Nanobody substitutions against KhpA

The target is the bacterial RNA-binding protein KhpA.

Target sequence: MNELRELIEYIVKALVDNPEKVEVKEIAGEKSIIYELKVGEGDLGKVIGKEGRTAKAVRTIITAAAMKQGKRTVLEILE

Starting nanobody, numbered sequentially along the chain: QVQLQESGGGSVQAGGSLRLSCVASGSIRKIYLMDWYRQAPGKQRELVAGIEVGGGTKYGDFVKGRFTISRDNAKNTVYLQMDSLKPEDTAVYYCAATGRIGGTEIEEYWGHGTQVTVSS

The predicted pose of the binder on its target:
């Protein structure tokens, strides 16, 4: 079970109007893990937030949670 | 085909500065990470600095604020400003990238390396 993918999903679902449309895909490489986030129409701004502050906060949490995995992690928010 | 080209290496006295550049070229749909690694003779390759697509940066513990990574997304270029260089920083410095060419697969690429030599 991938706790980090589920954590991202949980946080984002709490932020948006259409939680059922939230998708988080994990793509793992040798040195990195990429999380691709897709949200429902109209919800992108809720995830990004004013001046990008919400997205920055989410990325900060994800980076901290990923430190024990020893890999580089990236959250890509798909538009 | 993706290619990474490092530049800016060379010789400098202790306390000096160098600026490394890495340009990514080729058929790249998306670059997620661009990193600098280094390897000195007889040692394992270690992360120096990295920058992700969202702007987040990471540095190796030995950097101690002496190096700064930055990027120019329009040019697919990453820079490593290295200040207060020490003889211990002598190594071959490699650019590495994690990206996507197409489809759903990611690929990881390495440059050929550039020599940095710091003399006392």
């Amino acid at each position: 079970m991938n706790e980090l993918r589920e954590l991202i999903e949980y946080i984002v679902k709490a932020l948006v109007d259409n939680p059922e449309k939230v998708e988080v895909k994990e793509i793992a490489g040798e040195k990195s893990i990429i999380y691709e986030l897709k949200v429902g129409e109209g919800d992108l701004g809720k995830v990004i937030g004013k001046e990008g502050r919400t997205a920055k906060a989410v990325r900060t949490i994800i980076t901290a949670a990923a430190m024990k995995q020893g890999k580089r992690t990236v959250l890509e928010i798909l538009e | 085909q993706v290619q990474l080209q490092e530049s800016g290496g060379g010789s400098v006295q202790a306390g000096g500065s160098l600026r490394l550049s890495c340009v990514a070229s080729g058929s790249i749909r998306k670059i997620y990470l661009m990193d600098w690694y280094r390897q000195a003779p007889g040692k394992q390759r270690e992360l120096v600095a990295g920058i992700e697509v969202g702007g987040g940066t990471k540095y190796g513990d030995f950097v101690k604020g002496r190096f700064t990574i930055s990027r120019d997304n329009a040019k697919n270029t990453v820079y490593l400003q290295m200040d207060s260089l020490k003889p211990e920083d002598t190594a071959v410095y490699y650019c590495a990238a994690t990206g996507r060419i197409g489809g759903t697969e990611i690929e990881e690429y390495w440059g050929h390396g550039t020599q940095v030599t710091v003399s006392s």

Every structure and binding outcome here is a computational prediction, not a measurement.

Variant 1. Does the starting nanobody gain or lose predicted affinity with p.Asp35Lys/p.Gly50Thr? Prediction: It loses affinity. The substitutions reverse a charge in CDR1 and add a side chain in CDR2. Neither design can be placed reliably on the target, so contacts cannot explain the loss. The starting sequence remains the working design.

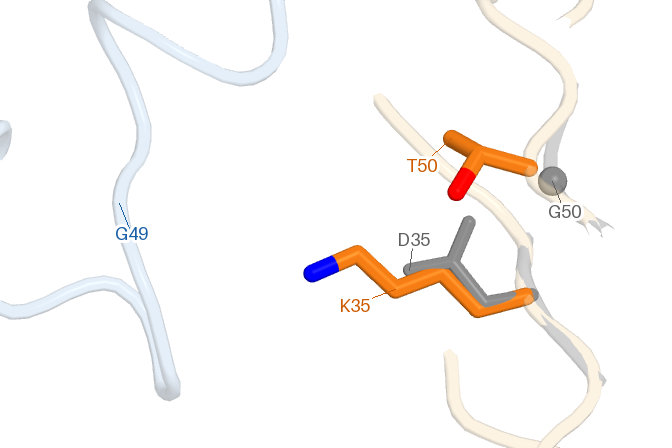
The p.Asp35Lys/p.Gly50Thr substitutions with target Gly49, the old binder overlaid on the new pose, with old side chains gray, new ones orange and target residues blue. Only one of the repeated predictions is pictured each time, with dashes for its possible hydrogen bonds; the text goes by what most predictions agree on, which may be fewer bonds.

Variant 2. Could p.Gly54Phe/p.Thr104Asp give the binder a tighter modelled hold? Prediction: Yes, a tighter hold. A well-defined complex now emerges. In CDR2, Phe54 lies against target Arg59, Val74 and Glu76, offering a broad surface that glycine lacks. In CDR3, Asp104 forms a salt bridge with target Lys25, although it also sits near the negative target Glu36. Either substitution could be responsible, and both enter the working design.

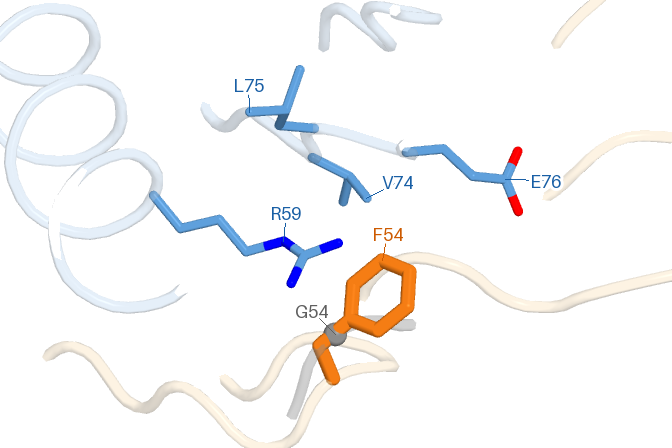
The p.Gly54Phe substitution with target Arg59, Val74, Leu75 and Glu76.

Variant 3. Is p.Gly50Lys/p.Val53Pro expected to bind more strongly than the working design? Prediction: No, more weakly. In CDR2, Gly50 only grazes target Arg72, as Val53 does target Val74, yet replacing them leaves no dependable binding mode. Lysine may repel that arginine, or proline may distort the loop. Neither is kept.

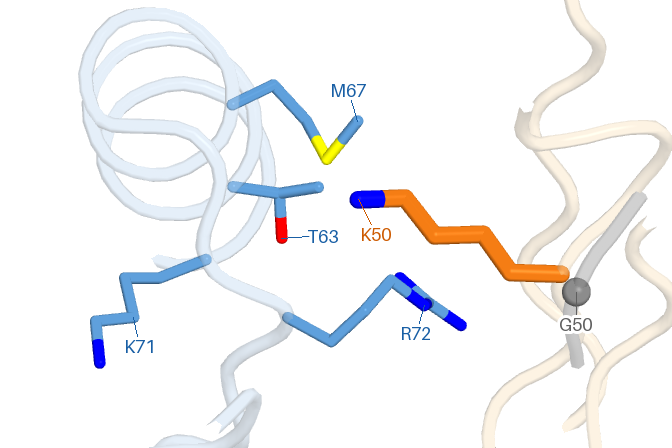
The p.Gly50Lys substitution, overlaid on the earlier pose, with target Thr63, Met67, Lys71 and Arg72.

Variant 4. Weaker or stronger in the model: the binder with p.Leu33Arg? Prediction: Much weaker. Leu33 in CDR1 rests against target Arg72 and Val74, whereas the arginine variant cannot be positioned with confidence. A long, positive side chain probably fits poorly beside a nonpolar valine and another arginine. Leucine stays.

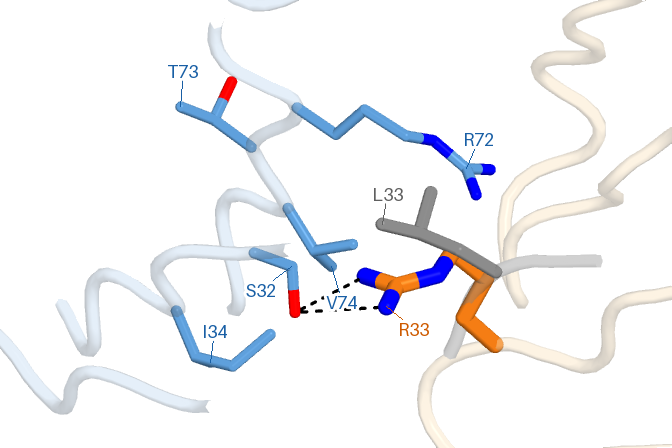
The p.Leu33Arg substitution with target Ser32, Ile34, Arg72, Thr73 and Val74.

Variant 5. Is p.Thr98Val/p.Glu108Asp likely to hurt the computed interaction? Prediction: No, it stays about the same. In CDR3, Val98 still touches target Ser32 but lacks threonine's hydrogen bonds to target Lys31 and Ser32. Binder Glu108 lies along target Gly29 to Lys31 and hydrogen-bonds to the target backbone from Glu30 to Ser32; the shorter aspartate keeps only the bond to Glu30. The contacts do not explain why these losses cost so little. The working design is unchanged.

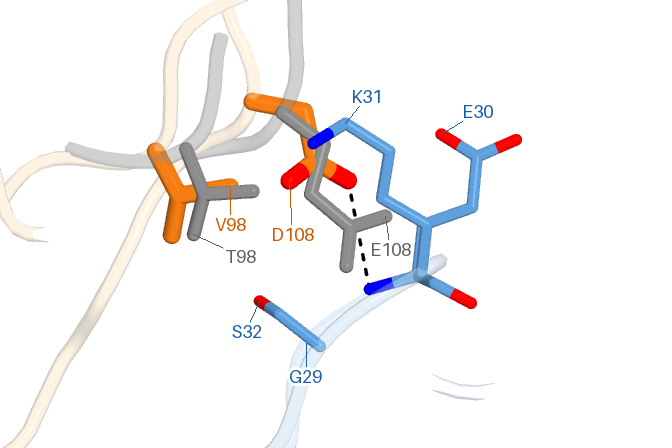
The p.Thr98Val/p.Glu108Asp substitutions with target Gly29, Glu30, Lys31 and Ser32.

Variant 6. Does the p.Ile106Glu variant gain or lose predicted affinity? Prediction: It loses a great deal. Ile106 in CDR3 covers a nonpolar patch formed by target Ile27, Ala28, Gly29 and Ile34. With glutamate, no trustworthy complex emerges, plausibly because burying a charge there costs hydration without supplying a partner. Isoleucine stays.

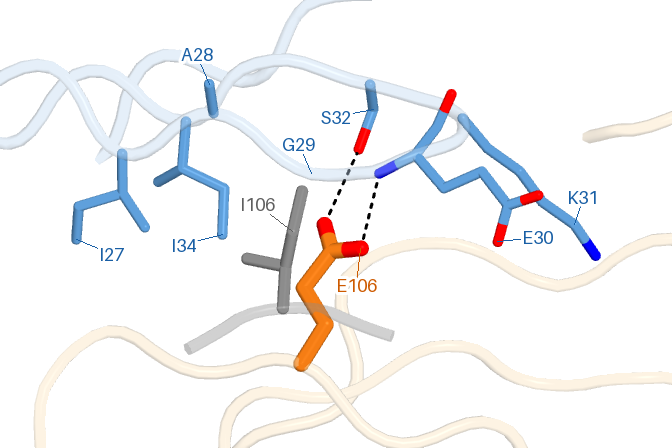
The p.Ile106Glu substitution with target Ile27 through Ser32 and Ile34.

Variant 7. Could p.Tyr32Gln/p.Ile106Val tighten the modelled hold? Prediction: No, the hold stays similar. In CDR1, Gln32 preserves tyrosine's contact with target Val74 and hydrogen bond to target Glu76, but loses target Ile34. Binder Val106 covers the same patch as isoleucine. Elsewhere, binder Arg100 gains contact with target Ile27 and Ile34, while binder Lys30 loses its salt bridge to target Glu76. Gains and losses may cancel, and the pair is not adopted.

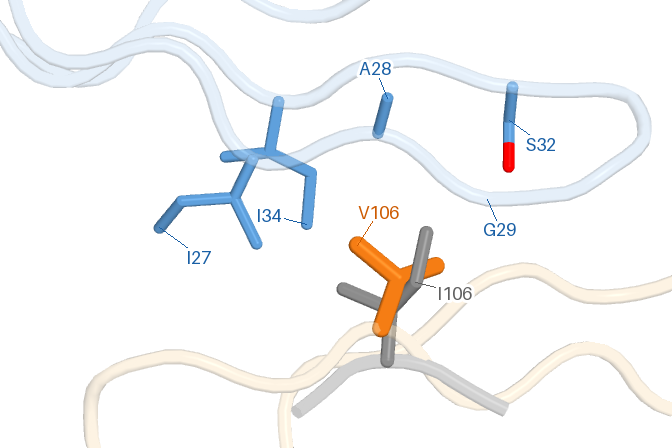
The p.Ile106Val substitution with target Ile27, Ala28, Gly29, Ser32 and Ile34.

Variant 8. Is p.Lys30Arg/p.Gly56Leu expected to bind more strongly than the working design? Prediction: Yes, more strongly. Arg30 in CDR1 maintains lysine's salt bridge with target Glu76. Leu56 in CDR2 leans on target Arg59, where glycine makes no lasting contact, and framework Leu47 now meets target Met67, though binder Tyr32 loses its hydrogen bond to target Glu76. Added packing may explain the gain, but neither substitution is tested alone. Both are carried forward.

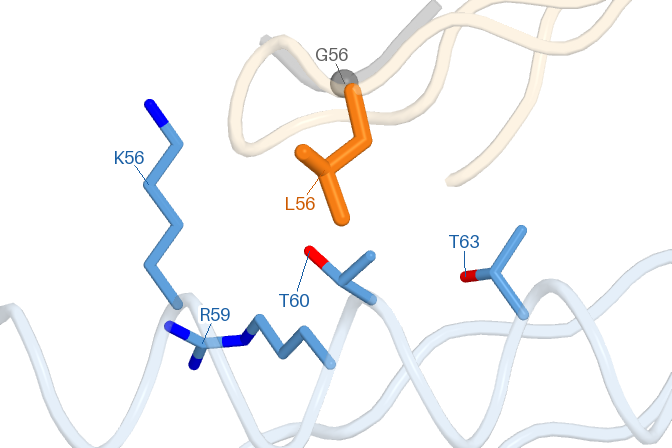
The p.Gly56Leu substitution with target Lys56, Arg59, Thr60 and Thr63.

Variant 9. Weaker or stronger in the model: the binder with p.Arg100Glu/p.Ile106Leu? Prediction: Weaker. Arg100 in CDR3 forms a salt bridge with target Glu36, and glutamate replaces that pairing with neighbouring negative charges. Binder Leu106 remains on the nonpolar patch but misses target Ala28. Repulsion is a likely cause, though leucine's different branching may contribute. Both are dropped.

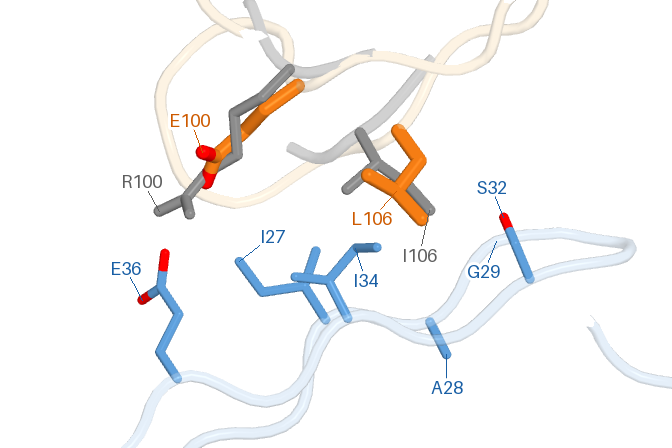
The p.Arg100Glu/p.Ile106Leu substitutions with target Ile27, Ala28, Gly29, Ile34 and Glu36.

Variant 10. Is p.Asp35Asn/p.Phe54Pro likely to hurt the computed interaction? Prediction: Yes, severely. Asp35 in CDR1 forms salt bridges with target Lys31 and Arg72, which neutral asparagine cannot do. Proline removes the binder's Phe54 ring from target Arg59 and Val74 and constrains CDR2. Either change could explain why the variant has no reliable placement, and neither is kept.

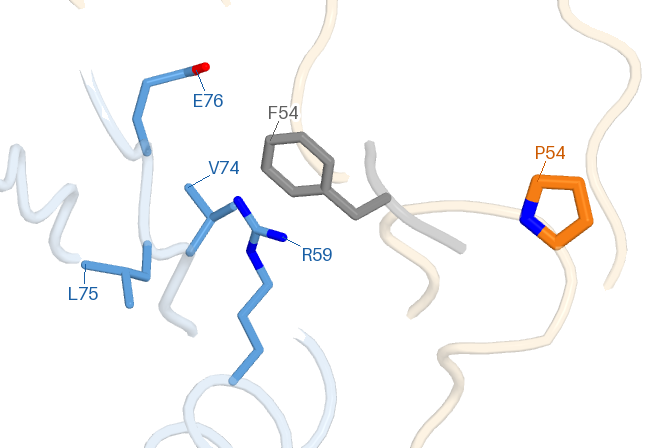
The p.Phe54Pro substitution, overlaid on the earlier pose, with target Arg59, Val74, Leu75 and Glu76.

Variant 11. Does the p.Leu56Glu/p.Asp104Ser variant gain or lose predicted affinity? Prediction: It loses heavily. Binder Glu56 gives up leucine's packing against target Arg59 and, despite its opposite charge, forms no salt bridge there, merely brushing target Thr60. Binder Ser104 loses aspartate's bridge to target Lys25 and finds no steady partner. Loosening two loops together probably explains the size of the loss. The working design stands.

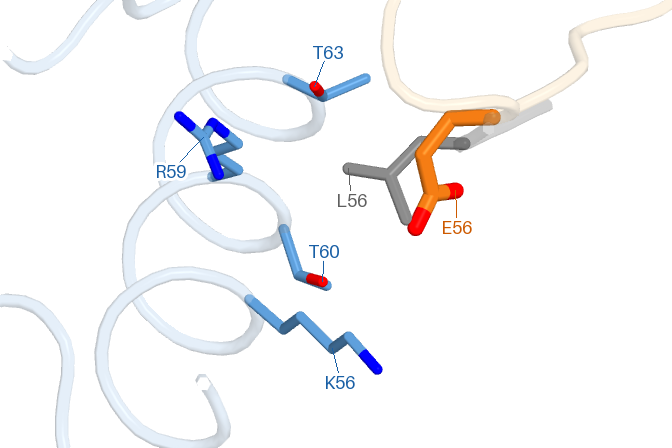
The p.Leu56Glu substitution with target Lys56, Arg59, Thr60 and Thr63.

Variant 12. Could p.Leu33Ala/p.Glu108Trp give a tighter modelled hold? Prediction: No, a looser hold. The small binder Ala33 retains leucine's contact with target Arg72 but loses target Thr73. Binder Trp108 lies against target Glu30 and Lys31 without any of glutamate's hydrogen bonds. Since variant 5 tolerates losing much of that bonding, the trimmed leucine or tryptophan's bulk may matter more. Both are set aside.

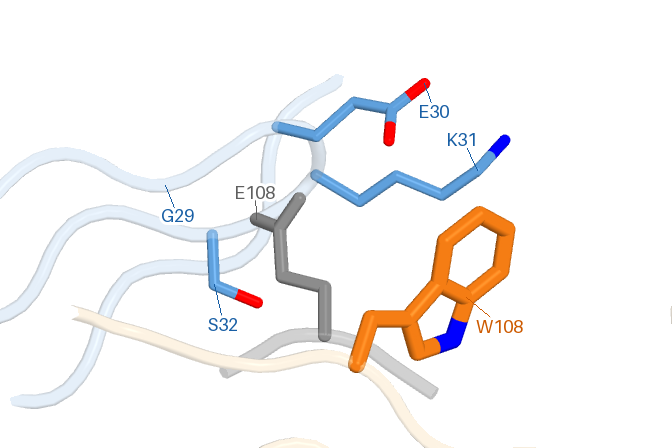
The p.Glu108Trp substitution with target Gly29, Glu30, Lys31 and Ser32.

Variant 13. Is p.Arg30Lys/p.Ile106Pro expected to bind more strongly than the working design? Prediction: No, more weakly. Binder Lys30 still pairs with target Glu76. Binder Pro106 touches target Ile27 and Ile34 but loses Ala28 and Gly29, and framework Leu47 parts from target Met67. Poorer coverage of the nonpolar patch is a plausible cause, though the return to lysine may also count. Neither is kept.

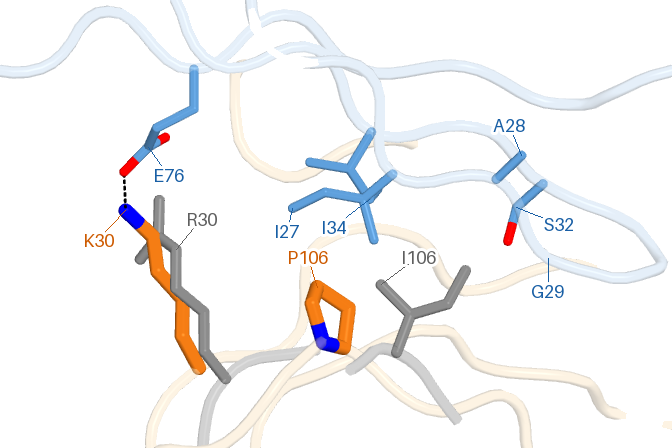
The p.Arg30Lys/p.Ile106Pro substitutions with target Ile27, Ala28, Gly29, Ile34 and Glu76.

Variant 14. Weaker or stronger in the model: the binder with p.Gly103Pro? Prediction: Stronger. Gly103 in CDR3 has no consistent target contact, whereas Pro103 makes a backbone hydrogen bond to target Lys25. Binder Tyr32 also regains its hydrogen bond to target Glu76, and binder Leu56 reaches target Thr63. Proline may stiffen the loop in a shape suited to binding. It joins the working design.

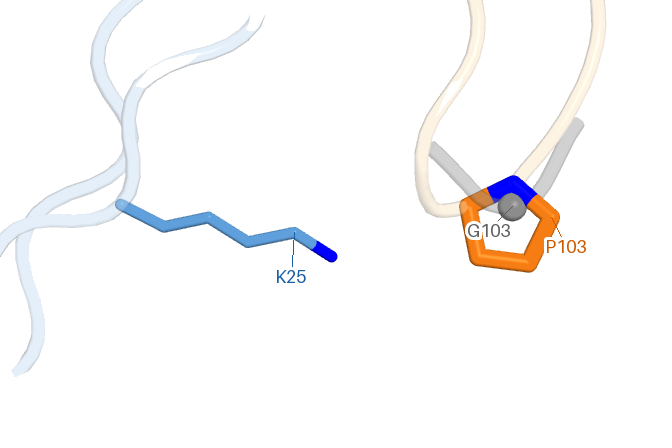
The p.Gly103Pro substitution with target Lys25.

Variant 15. Is p.Glu52Asp/p.Ile106Val likely to hurt the computed interaction? Prediction: No, it should help. Glu52 in CDR2 only skims target Arg59, Arg72 and Val74, while the shorter Asp52 settles against that valine. Binder Val106 preserves isoleucine's contacts with target Ile27, Ala28 and Ile34. A closer fit in CDR2 may explain the gain, but the two effects are not separated. Both are carried forward.

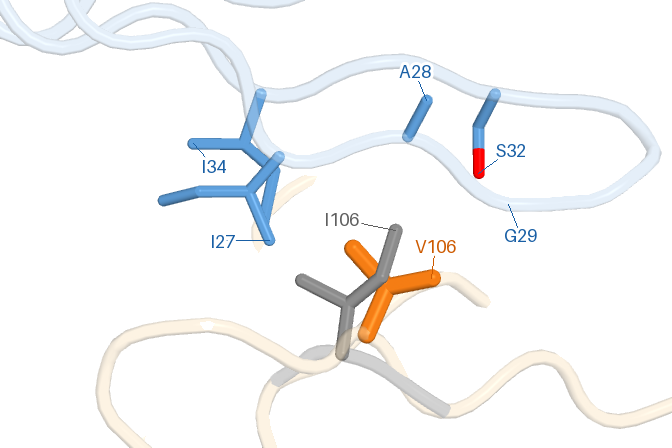
The p.Ile106Val substitution with target Ile27, Ala28, Gly29, Ser32 and Ile34.

Variant 16. Does the p.Tyr32His/p.Leu33Ile variant gain or lose predicted affinity? Prediction: It loses a great deal. In CDR1, His32 keeps tyrosine's contacts with target Ile34 and Val74 and adds a hydrogen bond to target Glu76. Binder Ile33, like leucine, touches target Arg72, Thr73 and Val74. Binder Ala96 and Val106 lose contact with target Lys31 and Ala28, respectively, which hardly explains so large a drop. Neither substitution is kept.

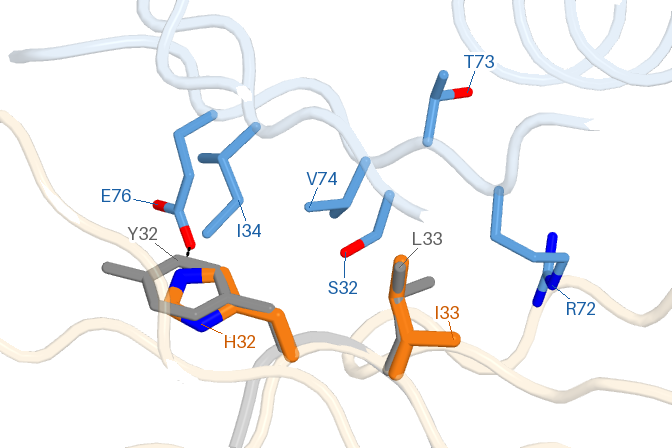
The p.Tyr32His/p.Leu33Ile substitutions with target Ile34, Arg72, Thr73, Val74 and Glu76.

The best design is variant 15, carrying p.Lys30Arg/p.Glu52Asp/p.Gly54Phe/p.Gly56Leu/p.Gly103Pro/p.Thr104Asp/p.Ile106Val. Its interface is confidently modelled, and it is predicted to bind far better than the starting nanobody.

Final sequence: QVQLQESGGGSVQAGGSLRLSCVASGSIRRIYLMDWYRQAPGKQRELVAGIDVFGLTKYGDFVKGRFTISRDNAKNTVYLQMDSLKPEDTAVYYCAATGRIGPDEVEEYWGHGTQVTVSS

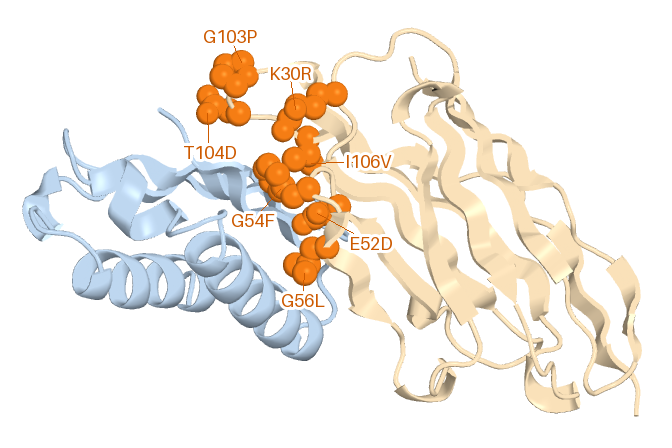
The final complex, with the target pale blue, the binder pale orange and side chains that differ from the start as orange spheres.

Against KhpA, the predictions favor nonpolar packing on the target's strands and adjoining helix. Binder Tyr32, Leu33 and Phe54 gather around target Val74, joined by the short Asp52, while binder Phe54 and Leu56 meet target Arg59. Binder position 106 suits valine or isoleucine against target Ile27, Ala28 and Ile34.

They also favor complementary charges around that packing: binder Arg30, Asp35, Arg100 and Asp104 pair with target Glu76, Arg72, Glu36 and Lys25, respectively. Proline helps at binder position 103. Binder Thr98 and Glu108 hydrogen-bond around target Lys31 and Ser32, although valine and aspartate are tolerated together there.

The clearest things to avoid, on these predictions, are arginine at binder position 33 and glutamate at 106. Paired substitutions also caution against removing the binder's salt bridges, placing proline at 53, 54 or 106, introducing glutamate at 56 or tryptophan at 108, and changing 32 and 33 together, even when their contacts appear preserved.